Antibody mutations and predicted binding to acylphosphatase

The target is acylphosphatase from Hydrogenothermaceae: MQLHIIFAGRVQGVGFRKFVKKVANQMNVRGFVRNLPDGTVEVLAEADEETLKNFFQAIENGPPLASVNGIRYEFLEKEGGFDEFKIEY

The starting binder is an antibody Fv: VH: QVQLVQSGAEVKKPGASVKVSCKAFGYKSYLYTLHWVRQAPGQGLEWVGWIDPFFDKTNYAQKFQGRVTMTRDTSISTAYMELSRLRSDDTAVYYCAREKGTYGYLAIWGQGTMVTVSS VL: DIQMTQSPSSVSASVGDRVTIACRASESITSYLNWYQQRPGKAPQLLIYAASTLESGVPSRFSGSGSGTDFTLTINSLQPEDFATYYCQQSYSNPPTFGGGTKLEIK

Co-folded model of the target and the binder:
């Protein structure tokens, strides 16, 4: 199962992507995180449903310097293509 | 295949409560935020609130705070909107709609439930 | 709350005409703008999401454009089944809000 997340607020330039990758590696979550041109951070996470719920809750506030003021997410009933968690440009 | 089916029309007196149901078919309803939107006769669309069953959160429009309750029963894939202390200006068609995508658009709508409040 | 203003409130046009409907947000919503069609007596149906992306099954005569605060819905070569009310809606922030609607009447 995949979880697609968009974080809005003061979320770029605050260590958000490194924070997400650290949590993903700790929880064995695959996928990616990247900055989008509109100032948001995109996360695509792949794991089982319960792991994805716990992962979302672990990252929803971002690192200490972040200020998250909006979150959008969608579950996707598809798998595959990720062997690790990467920061993507 | 993906469908939302709502309960039937209701006629209520002022001061009563109404509980509208929305049954989901063809998807795992507990993974998706469900919105409630109403439309008074001849008027535009008005957002009432949403329920996020996966994280057990609700968000209500300020004008409905204290009068609306949104709940769900995952075992039967059904969500509910209860509106209390009804008044005549609550007369409307009430829609449930499933949120989709990270743009948060309402891709799937129920057929609507007419609620009439008259003395 | 983000206010959404639609114009015009109604428009009359003939089959084959090109119609443009405007929607303006009170503050930037980037591209978080969705368009719905509501035929008389029916539930709304999604036409366009993310300002310009057509929902599956929507005819190519519909198009959307804009970002920030100013958005348009265009119907090229108007058909009789396009007689409906059209609503824009922002999904950028809570609460989501709708425009007042534009009623399209076919001459």
């Amino acid at each position: 199962m995949q979880l697609h997340i968009i974080f809005a607020g003061r979320v770029q330039g605050v260590g958000f992507r490194k924070f997400v990758k650290k949590v993903a590696n700790q929880m064995n979550v695959r996928g990616f995180v990247r900055n989008l041109p509109d100032g948001t951070v995109e996360v695509l996470a792949e794991a089982d449903e319960e792991t994805l719920k716990n992962f979302f809750q672990a990252i929803e506030n971002g690192p200490p310097l972040a200020s998250v003021n909006g979150i959008r997410y969608e579950f996707l009933e598809k798998e595959g293509g990720f062997d690790e968690f990467k920061i993507e440009y | 295949q993906v469908q939302l089916v709502q309960s039937g029309a209701e006629v209520k007196k002022p001061g009563a409560s109404v509980k509208v149901s929305c049954k989901a078919f063809g998807y795992k309803s507990y993974l998706y935020t469900l919105h409630w939107v109403r439309q008074a006769p001849g008027q535009g669309l008005e957002w009432v609130g949403w329920i996020d069953p996966f994280f057990d959160k609700t968000n209500y429009a300020q004008k409905f705070q204290g009068r609306v309750t949104m709940t769900r029963d995952t075992s039967i894939s059904t969500a509910y909107m209860e509106l209390s202390r009804l008044r005549s200006d609550d007369t409307a068609v009430y829609y449930c709609a499933r949120e989709k995508g990270t743009y948060g658009y309402l891709a799937i709508w129920g057929q609507g439930t007419m609620v009439t409040v008259s003395s | 709350d983000i206010q959404m203003t639609q114009s015009p409130s109604s428009v009359s046009a003939s089959v084959g005409d090109r119609v443009t409907i405007a929607c303006r947000a009170s503050e930037s919503i980037t591209s978080y703008l969705n368009w719905y069609q509501q035929r008389p007596g029916k539930a709304p149906q999604l036409l366009i999401y993310a300002a310009s992306t057509l929902e599956s099954g929507v005819p190519s005569r519909f198009s959307g454009s804009g970002s920030g605060t100013d958005f348009t819905l265009t119907i090229n070569s108007l058909q009789p089944e396009d007689f409906a009310t059209y609503y824009c809606q922002q999904s950028y922030s809570n609460p989501p809000t709708f425009g007042g609607g534009t009623k399209l009447e076919i001459k």

The site spans target strands, including H4, I6, A8 and N69 through F75, a helical face from E49 to E60, and loop residues D38 and E77. Numbering is sequential along each chain, and antibody residues are marked heavy-chain or light-chain. All structures and binding effects here come from computation, not measurement. Each candidate is built on and compared with the reference, the best design so far.

Problem. Heavy-chain T33W+D52I+G101H replaces a threonine that grazes target Y73, an aspartate that hydrogen-bonds to it, and a glycine with a backbone hydrogen bond to target E74. Does this reduce affinity?

Solution. Yes, predicted affinity drops sharply. The model finds no reliable binding pose. Added bulk may crowd the target strand, but no single mutation can be blamed.

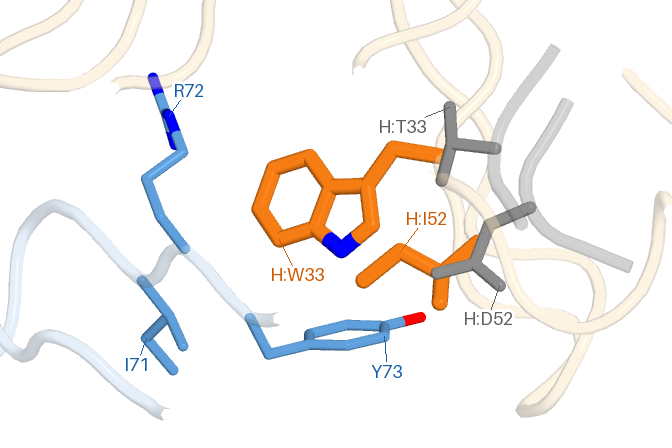
Heavy-chain T33W+D52I near target I71, R72 and Y73, with old side chains gray, new ones orange and target residues blue. Throughout, dashed lines are the polar contacts of just the one model drawn; some don't hold up in repeat predictions, and the text doesn't count them.

Problem. Heavy-chain D52R reverses the charge of the CDR-H2 residue that hydrogen-bonds to target Y73. Does this candidate lose affinity?

Solution. No, it gains a great deal of predicted affinity and becomes the reference. The arginine lies against target F56 and forms a salt bridge with target E60, while heavy-chain T33 takes over hydrogen bonding to target Y73. A long, positive side chain probably suits this acidic neighborhood better than aspartate.

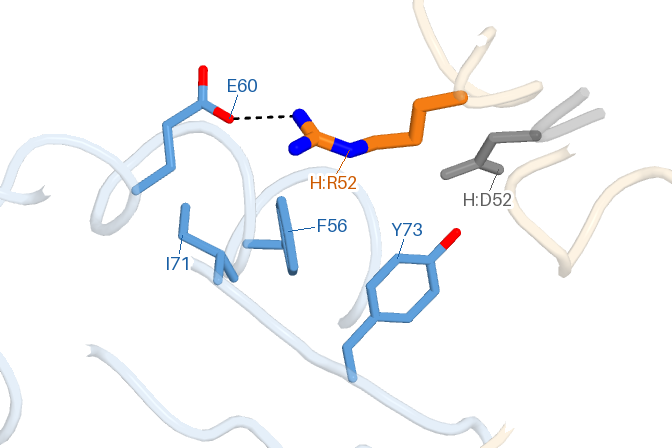
Heavy-chain D52R with target F56, E60, I71 and Y73.

Problem. Heavy-chain Y30K+L31Y+E99H changes a tyrosine that brushes target E49 and K53, a leucine resting on target F75, and a glutamate that skims target I71 and R72. Is binding enhanced?

Solution. No, predicted binding is greatly diminished, and the pose changes. The new tyrosine contacts target Y73 and pairs with its backbone, the lysine grazes it, and the histidine hydrogen-bonds to the backbone of target I71. Losing the leucine's fit may contribute, though its effect is not isolated.

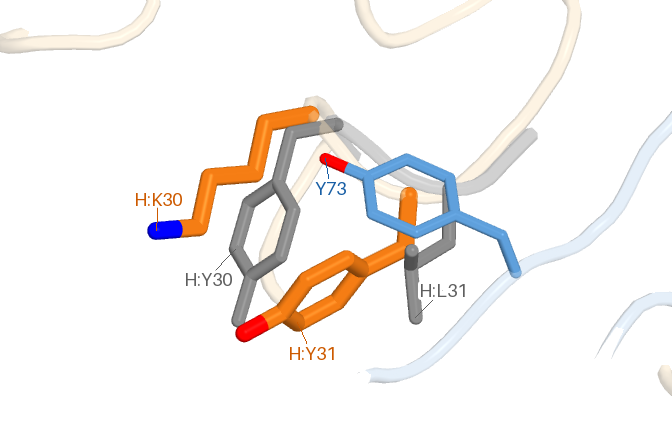
Heavy-chain Y30K+L31Y near target Y73, with the old binder overlaid on the new pose.

Problem. Light-chain E55Q neutralizes a CDR-L2 glutamate that has no lasting target contact. What is it likely to do to binding?

Solution. It is predicted to enhance binding, and it joins the reference. The glutamine makes no steady contact either. Elsewhere, heavy-chain Y30 settles against target E49, light-chain S93 hydrogen-bonds to the backbone of target N69, and heavy-chain R52 leaves target F56. The benefit seems indirect, perhaps from carrying less negative charge toward a site with several acidic residues.

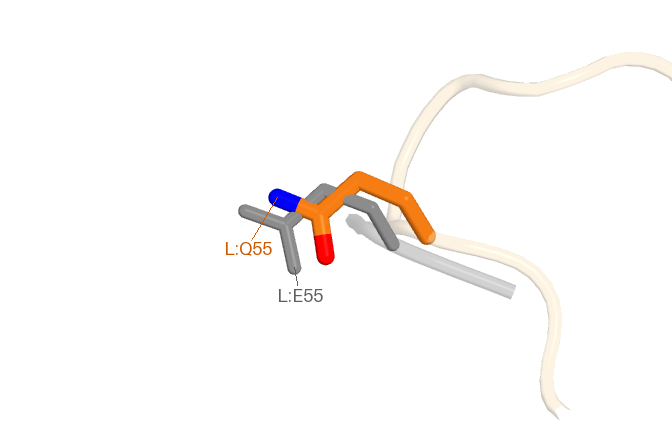
Light-chain E55Q, with no target residue near enough to draw.

Problem. Light-chain Y92A trims a CDR-L3 tyrosine that covers target A8 and makes a backbone hydrogen bond to target R72. Would I regret ordering it?

Solution. Probably; predicted binding gets worse. The backbone bond survives and light-chain Y32 gains a hydrogen bond to target D38, but the packing against target A8 disappears. The ring apparently supplies useful nonpolar contact.

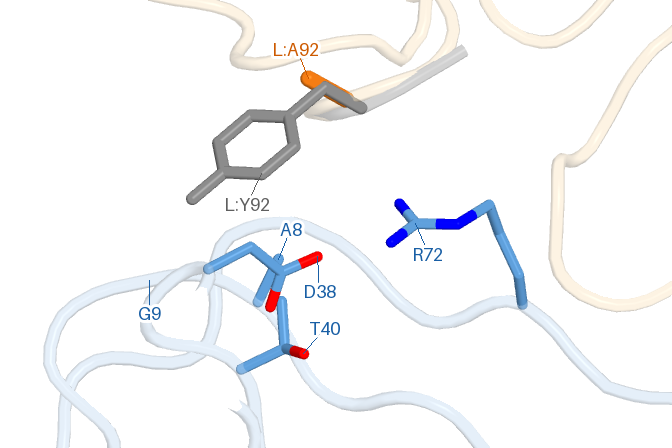
Light-chain Y92A with target A8, D38, T40 and R72.

Problem. Heavy-chain L31H+R52P+T102I alters the leucine on target F75, the arginine now hydrogen-bonded to the backbone of target I71, and a threonine against target H4 and I6. Is this candidate predicted to bind more strongly?

Solution. No, it is predicted to bind far more weakly. The histidine meets target M1, E49 and F75 and the isoleucine keeps the threonine's partners, but the proline only grazes target Y73. Despite new contacts elsewhere, the salt bridge from heavy-chain K28 to target E77 is lost, as are backbone bonds to target R72 and Y73. Proline cannot donate arginine's hydrogen bond, though any of these mutations could be responsible.

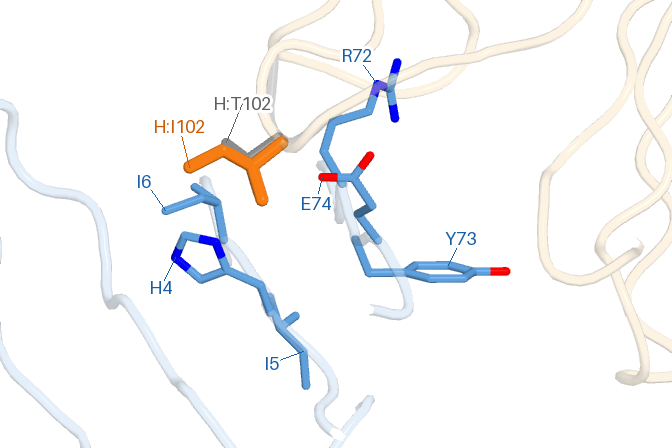
Heavy-chain T102I with target H4, I6, R72 and Y73.

Problem. Light-chain S93D replaces the CDR-L3 serine that hydrogen-bonds to the backbone of target N69. Does it reduce affinity?

Solution. Yes, it reduces computed affinity. The aspartate touches target N69 without that bond, and heavy-chain Y30 slips off target E49. A likely cost is drawing a charged group partly out of water without a compensating partner.

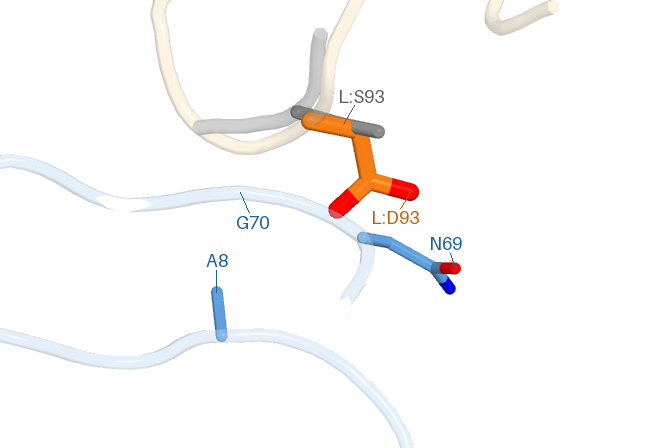
Light-chain S93D with target A8, N69 and G70.

Problem. Heavy-chain G101D adds an acidic side chain where CDR-H3 lightly touches target R72, Y73 and E74. Does this candidate lose affinity?

Solution. Yes, much of the predicted affinity is lost. The antibody sits differently, and the aspartate finds no steady partner. The loop may need glycine's small size or flexibility, and repulsion from target E74 could add to the cost.

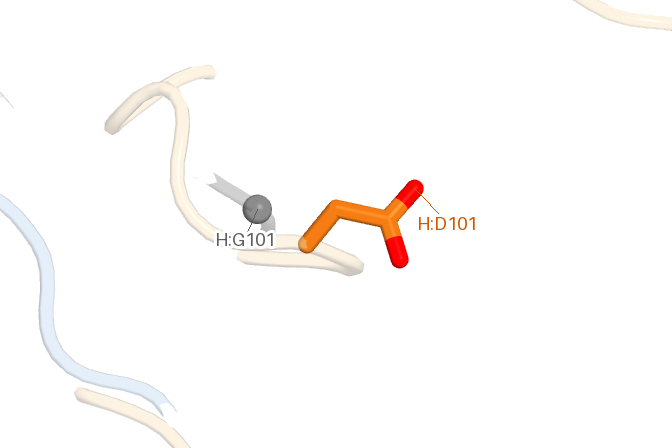
Heavy-chain G101D, with the old binder overlaid on the new pose and no target residue near enough to draw.

Problem. Heavy-chain Y30K+F55E+G101H changes the tyrosine against target E49, a phenylalanine against target K53, and the glycine skimming target R72 through E74. Is binding enhanced?

Solution. No, modelled binding is diminished. The lysine has no lasting contact, the glutamate lies against target Q57, and the histidine only skims the same strand. Removing aromatic packing from the helix is a plausible cause, but it cannot be separated from replacing the glycine.

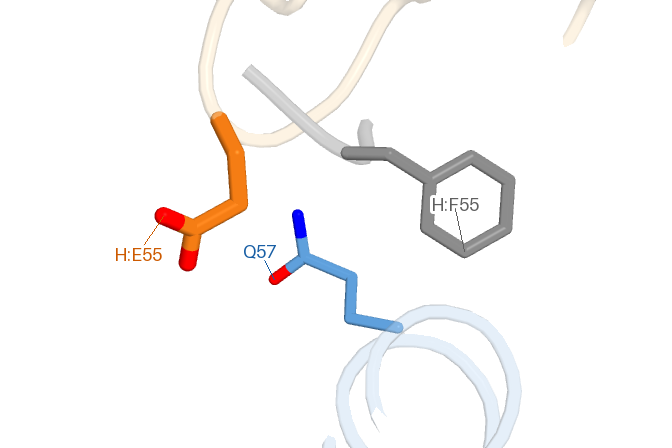
Heavy-chain F55E near target Q57, with the old binder overlaid on the new pose.

Problem. Heavy-chain L31I swaps the CDR-H1 leucine on target F75 for its isomer. What is this likely to do to binding?

Solution. It is expected to diminish binding greatly. Isoleucine still reaches target F75, but heavy-chain Y30 loses its packing against target E49 and light-chain S93 its bond to target N69. Branching closer to the backbone may disturb the loop, though the contacts hardly explain so large a drop.

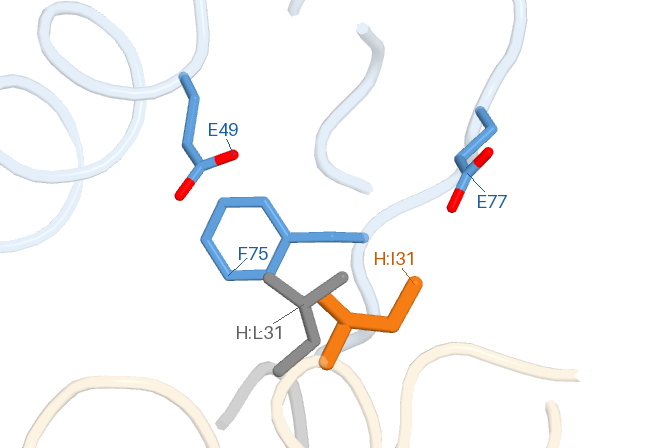
Heavy-chain L31I with target E49, F75 and E77.

Problem. Heavy-chain G101F puts an aromatic ring at the glycine that brushes target R72, Y73 and E74. Is it something I would regret ordering?

Solution. Probably; predicted binding gets much worse. The phenylalanine spreads over target H4 through I6 and R72 through E74, with a backbone bond to R72. However, heavy-chain T33 loses its hydrogen bonding to target Y73, and heavy-chain Y30 leaves target E49. Making room for the ring seems to disrupt interactions worth more than those it adds.

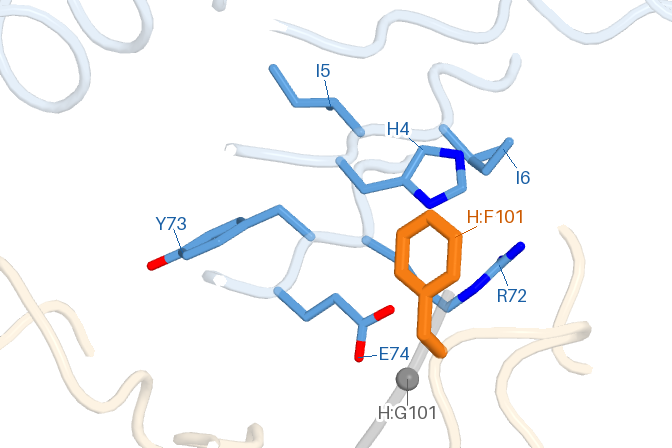
Heavy-chain G101F with target H4 through I6 and R72 through E74.

Problem. Heavy-chain D56Y replaces a CDR-H2 aspartate that makes no steady target contact. Is this candidate predicted to bind more strongly?

Solution. No, weaker binding is predicted. The tyrosine finds no lasting partner either. Among the shifts elsewhere, heavy-chain L31 gains a backbone bond to target Y73, and light-chain S93 trades its bond to target N69 for packing. These mixed changes leave the loss unexplained.

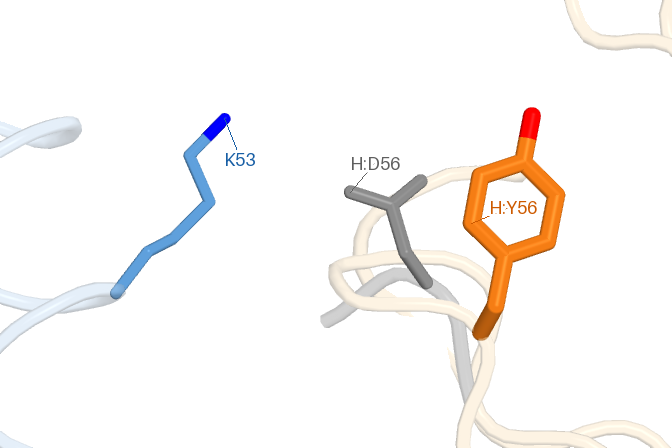
Heavy-chain D56Y with target K53.

Problem. Light-chain T30G removes a CDR-L1 side chain that rests against target D38. Does it reduce affinity?

Solution. No, predicted affinity stays about the same, and the reference is kept. Glycine gives up the contact, but light-chain Y32 hydrogen-bonds to target D38 and heavy-chain F54 gains a backbone bond to target K53. The threonine's contribution appears small or replaceable.

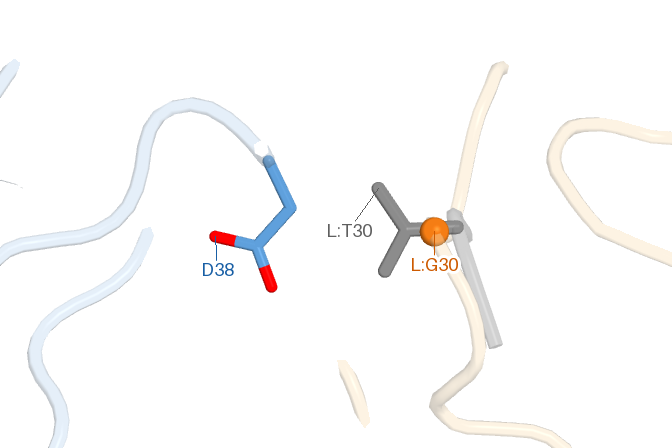
Light-chain T30G with target D38.

Problem. Heavy-chain K100E reverses the charge of a CDR-H3 lysine that only just reaches target E74. Does this candidate lose affinity?

Solution. No, computed affinity is roughly preserved, and the reference stands. The glutamate has no steady contact, and other contacts are unchanged. The side chain may be exposed enough to water for either charge to be tolerated.

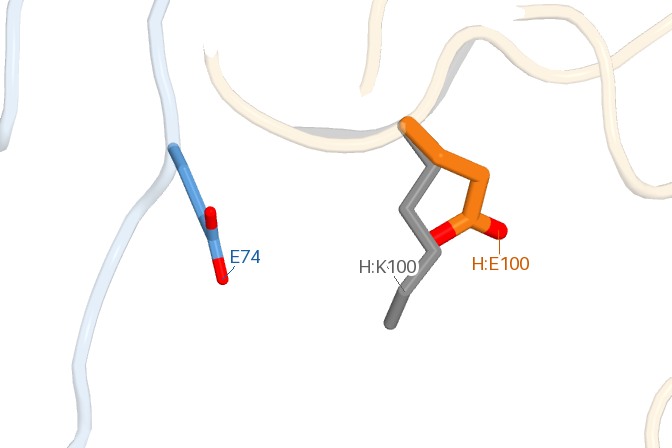
Heavy-chain K100E with target E74.

Problem. Light-chain S93M puts a longer, nonpolar side chain in place of the serine bonded to the backbone of target N69. Is binding enhanced?

Solution. No, predicted binding is essentially unaltered, so the serine stays. Methionine lies across target A8, G9 and N69, and this packing may offset the lost hydrogen bond. Aspartate's earlier penalty may therefore owe more to its charge than to losing that bond.

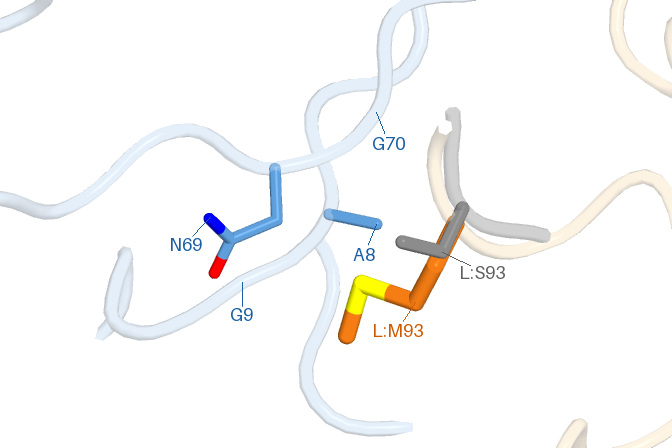
Light-chain S93M with target A8, G9, N69 and G70.

Problem. Heavy-chain Y103S comes with light-chain Y32L+Y92F. The first tyrosine grazes target R72, the second lies against it, and the third makes a backbone bond to it while covering target A8. What is the combination likely to do to binding?

Solution. It is predicted to diminish binding severely, and no dependable pose emerges. Thinning the aromatic surroundings of target R72 may be the cause, but the individual effects are unknown.

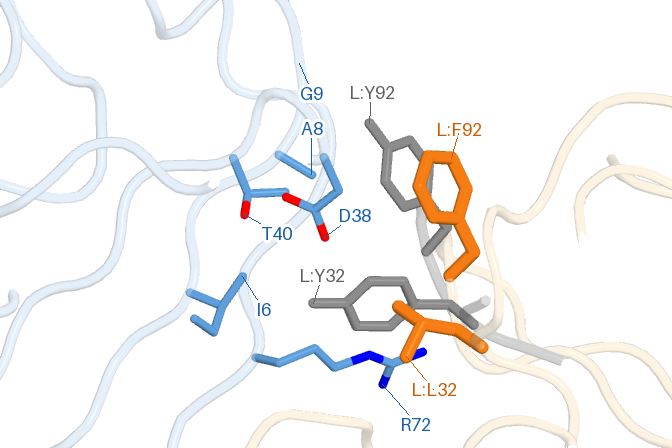
Light-chain Y32L+Y92F with target I6, A8, D38 and R72.

Problem. Heavy-chain A107D comes with light-chain Y92W+P95N. The alanine and proline make no steady target contact, while the tyrosine covers target A8 and has a backbone bond to target R72. Would I regret ordering this candidate?

Solution. No, predicted binding improves, and it becomes the reference. Tryptophan keeps the tyrosine's contacts and extends to target T40, while the other new residues find no steady partner. Light-chain N94 now meets target G70 and hydrogen-bonds to the backbone of target I71, as light-chain S93 releases target N69. A broader ring and a loop freed of a proline may both help, but no mutation can take sole credit.

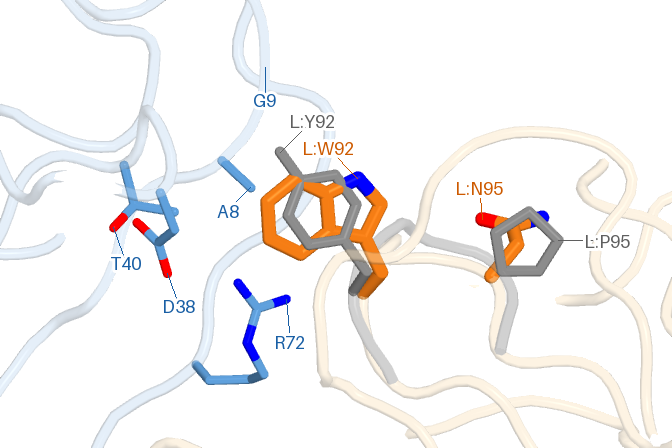
Light-chain Y92W+P95N with target A8, D38, T40 and R72.

The best design overall carries heavy-chain D52R+A107D and light-chain E55Q+Y92W+P95N. It has a confidently modelled interface and is predicted to bind far better than the start.

Its sequence is: VH: QVQLVQSGAEVKKPGASVKVSCKAFGYKSYLYTLHWVRQAPGQGLEWVGWIRPFFDKTNYAQKFQGRVTMTRDTSISTAYMELSRLRSDDTAVYYCAREKGTYGYLDIWGQGTMVTVSS VL: DIQMTQSPSSVSASVGDRVTIACRASESITSYLNWYQQRPGKAPQLLIYAASTLQSGVPSRFSGSGSGTDFTLTINSLQPEDFATYYCQQSWSNNPTFGGGTKLEIK

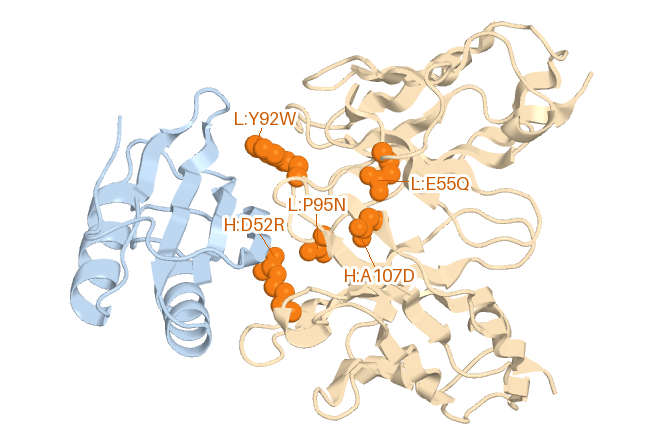
The whole final complex, with the target pale blue, the binder pale orange and side chains that differ from the start as orange spheres.

Against this target, the predictions favor hydrogen bonding along the target strand from N69 to Y73, supplied by heavy-chain T33 and R52 and light-chain S91, W92 and N94. Arginine in place of aspartate at heavy-chain 52 gives the largest predicted gain, although in the final model it is heavy-chain K57 that pairs with target E60. Heavy-chain K28 and K100 form salt bridges with target E77 and E74, though K100 appears dispensable where tested.

Nonpolar packing surrounds these bonds. The favored design has leucine at heavy-chain 31 against target F75, aromatic rings at heavy-chain 30, 54 and 55 along the helical face, and heavy-chain T102 over target H4 and I6. Light-chain Y32 lies against target R72, and a large aromatic residue at light-chain 92 covers target A8.

The predictions argue against replacing heavy-chain G101, shrinking light-chain 92 to alanine, or placing aspartate at light-chain 93. They also disfavor isoleucine at heavy-chain 31 and tyrosine at heavy-chain 56, so neither a conservative swap nor a position without target contacts should be assumed harmless.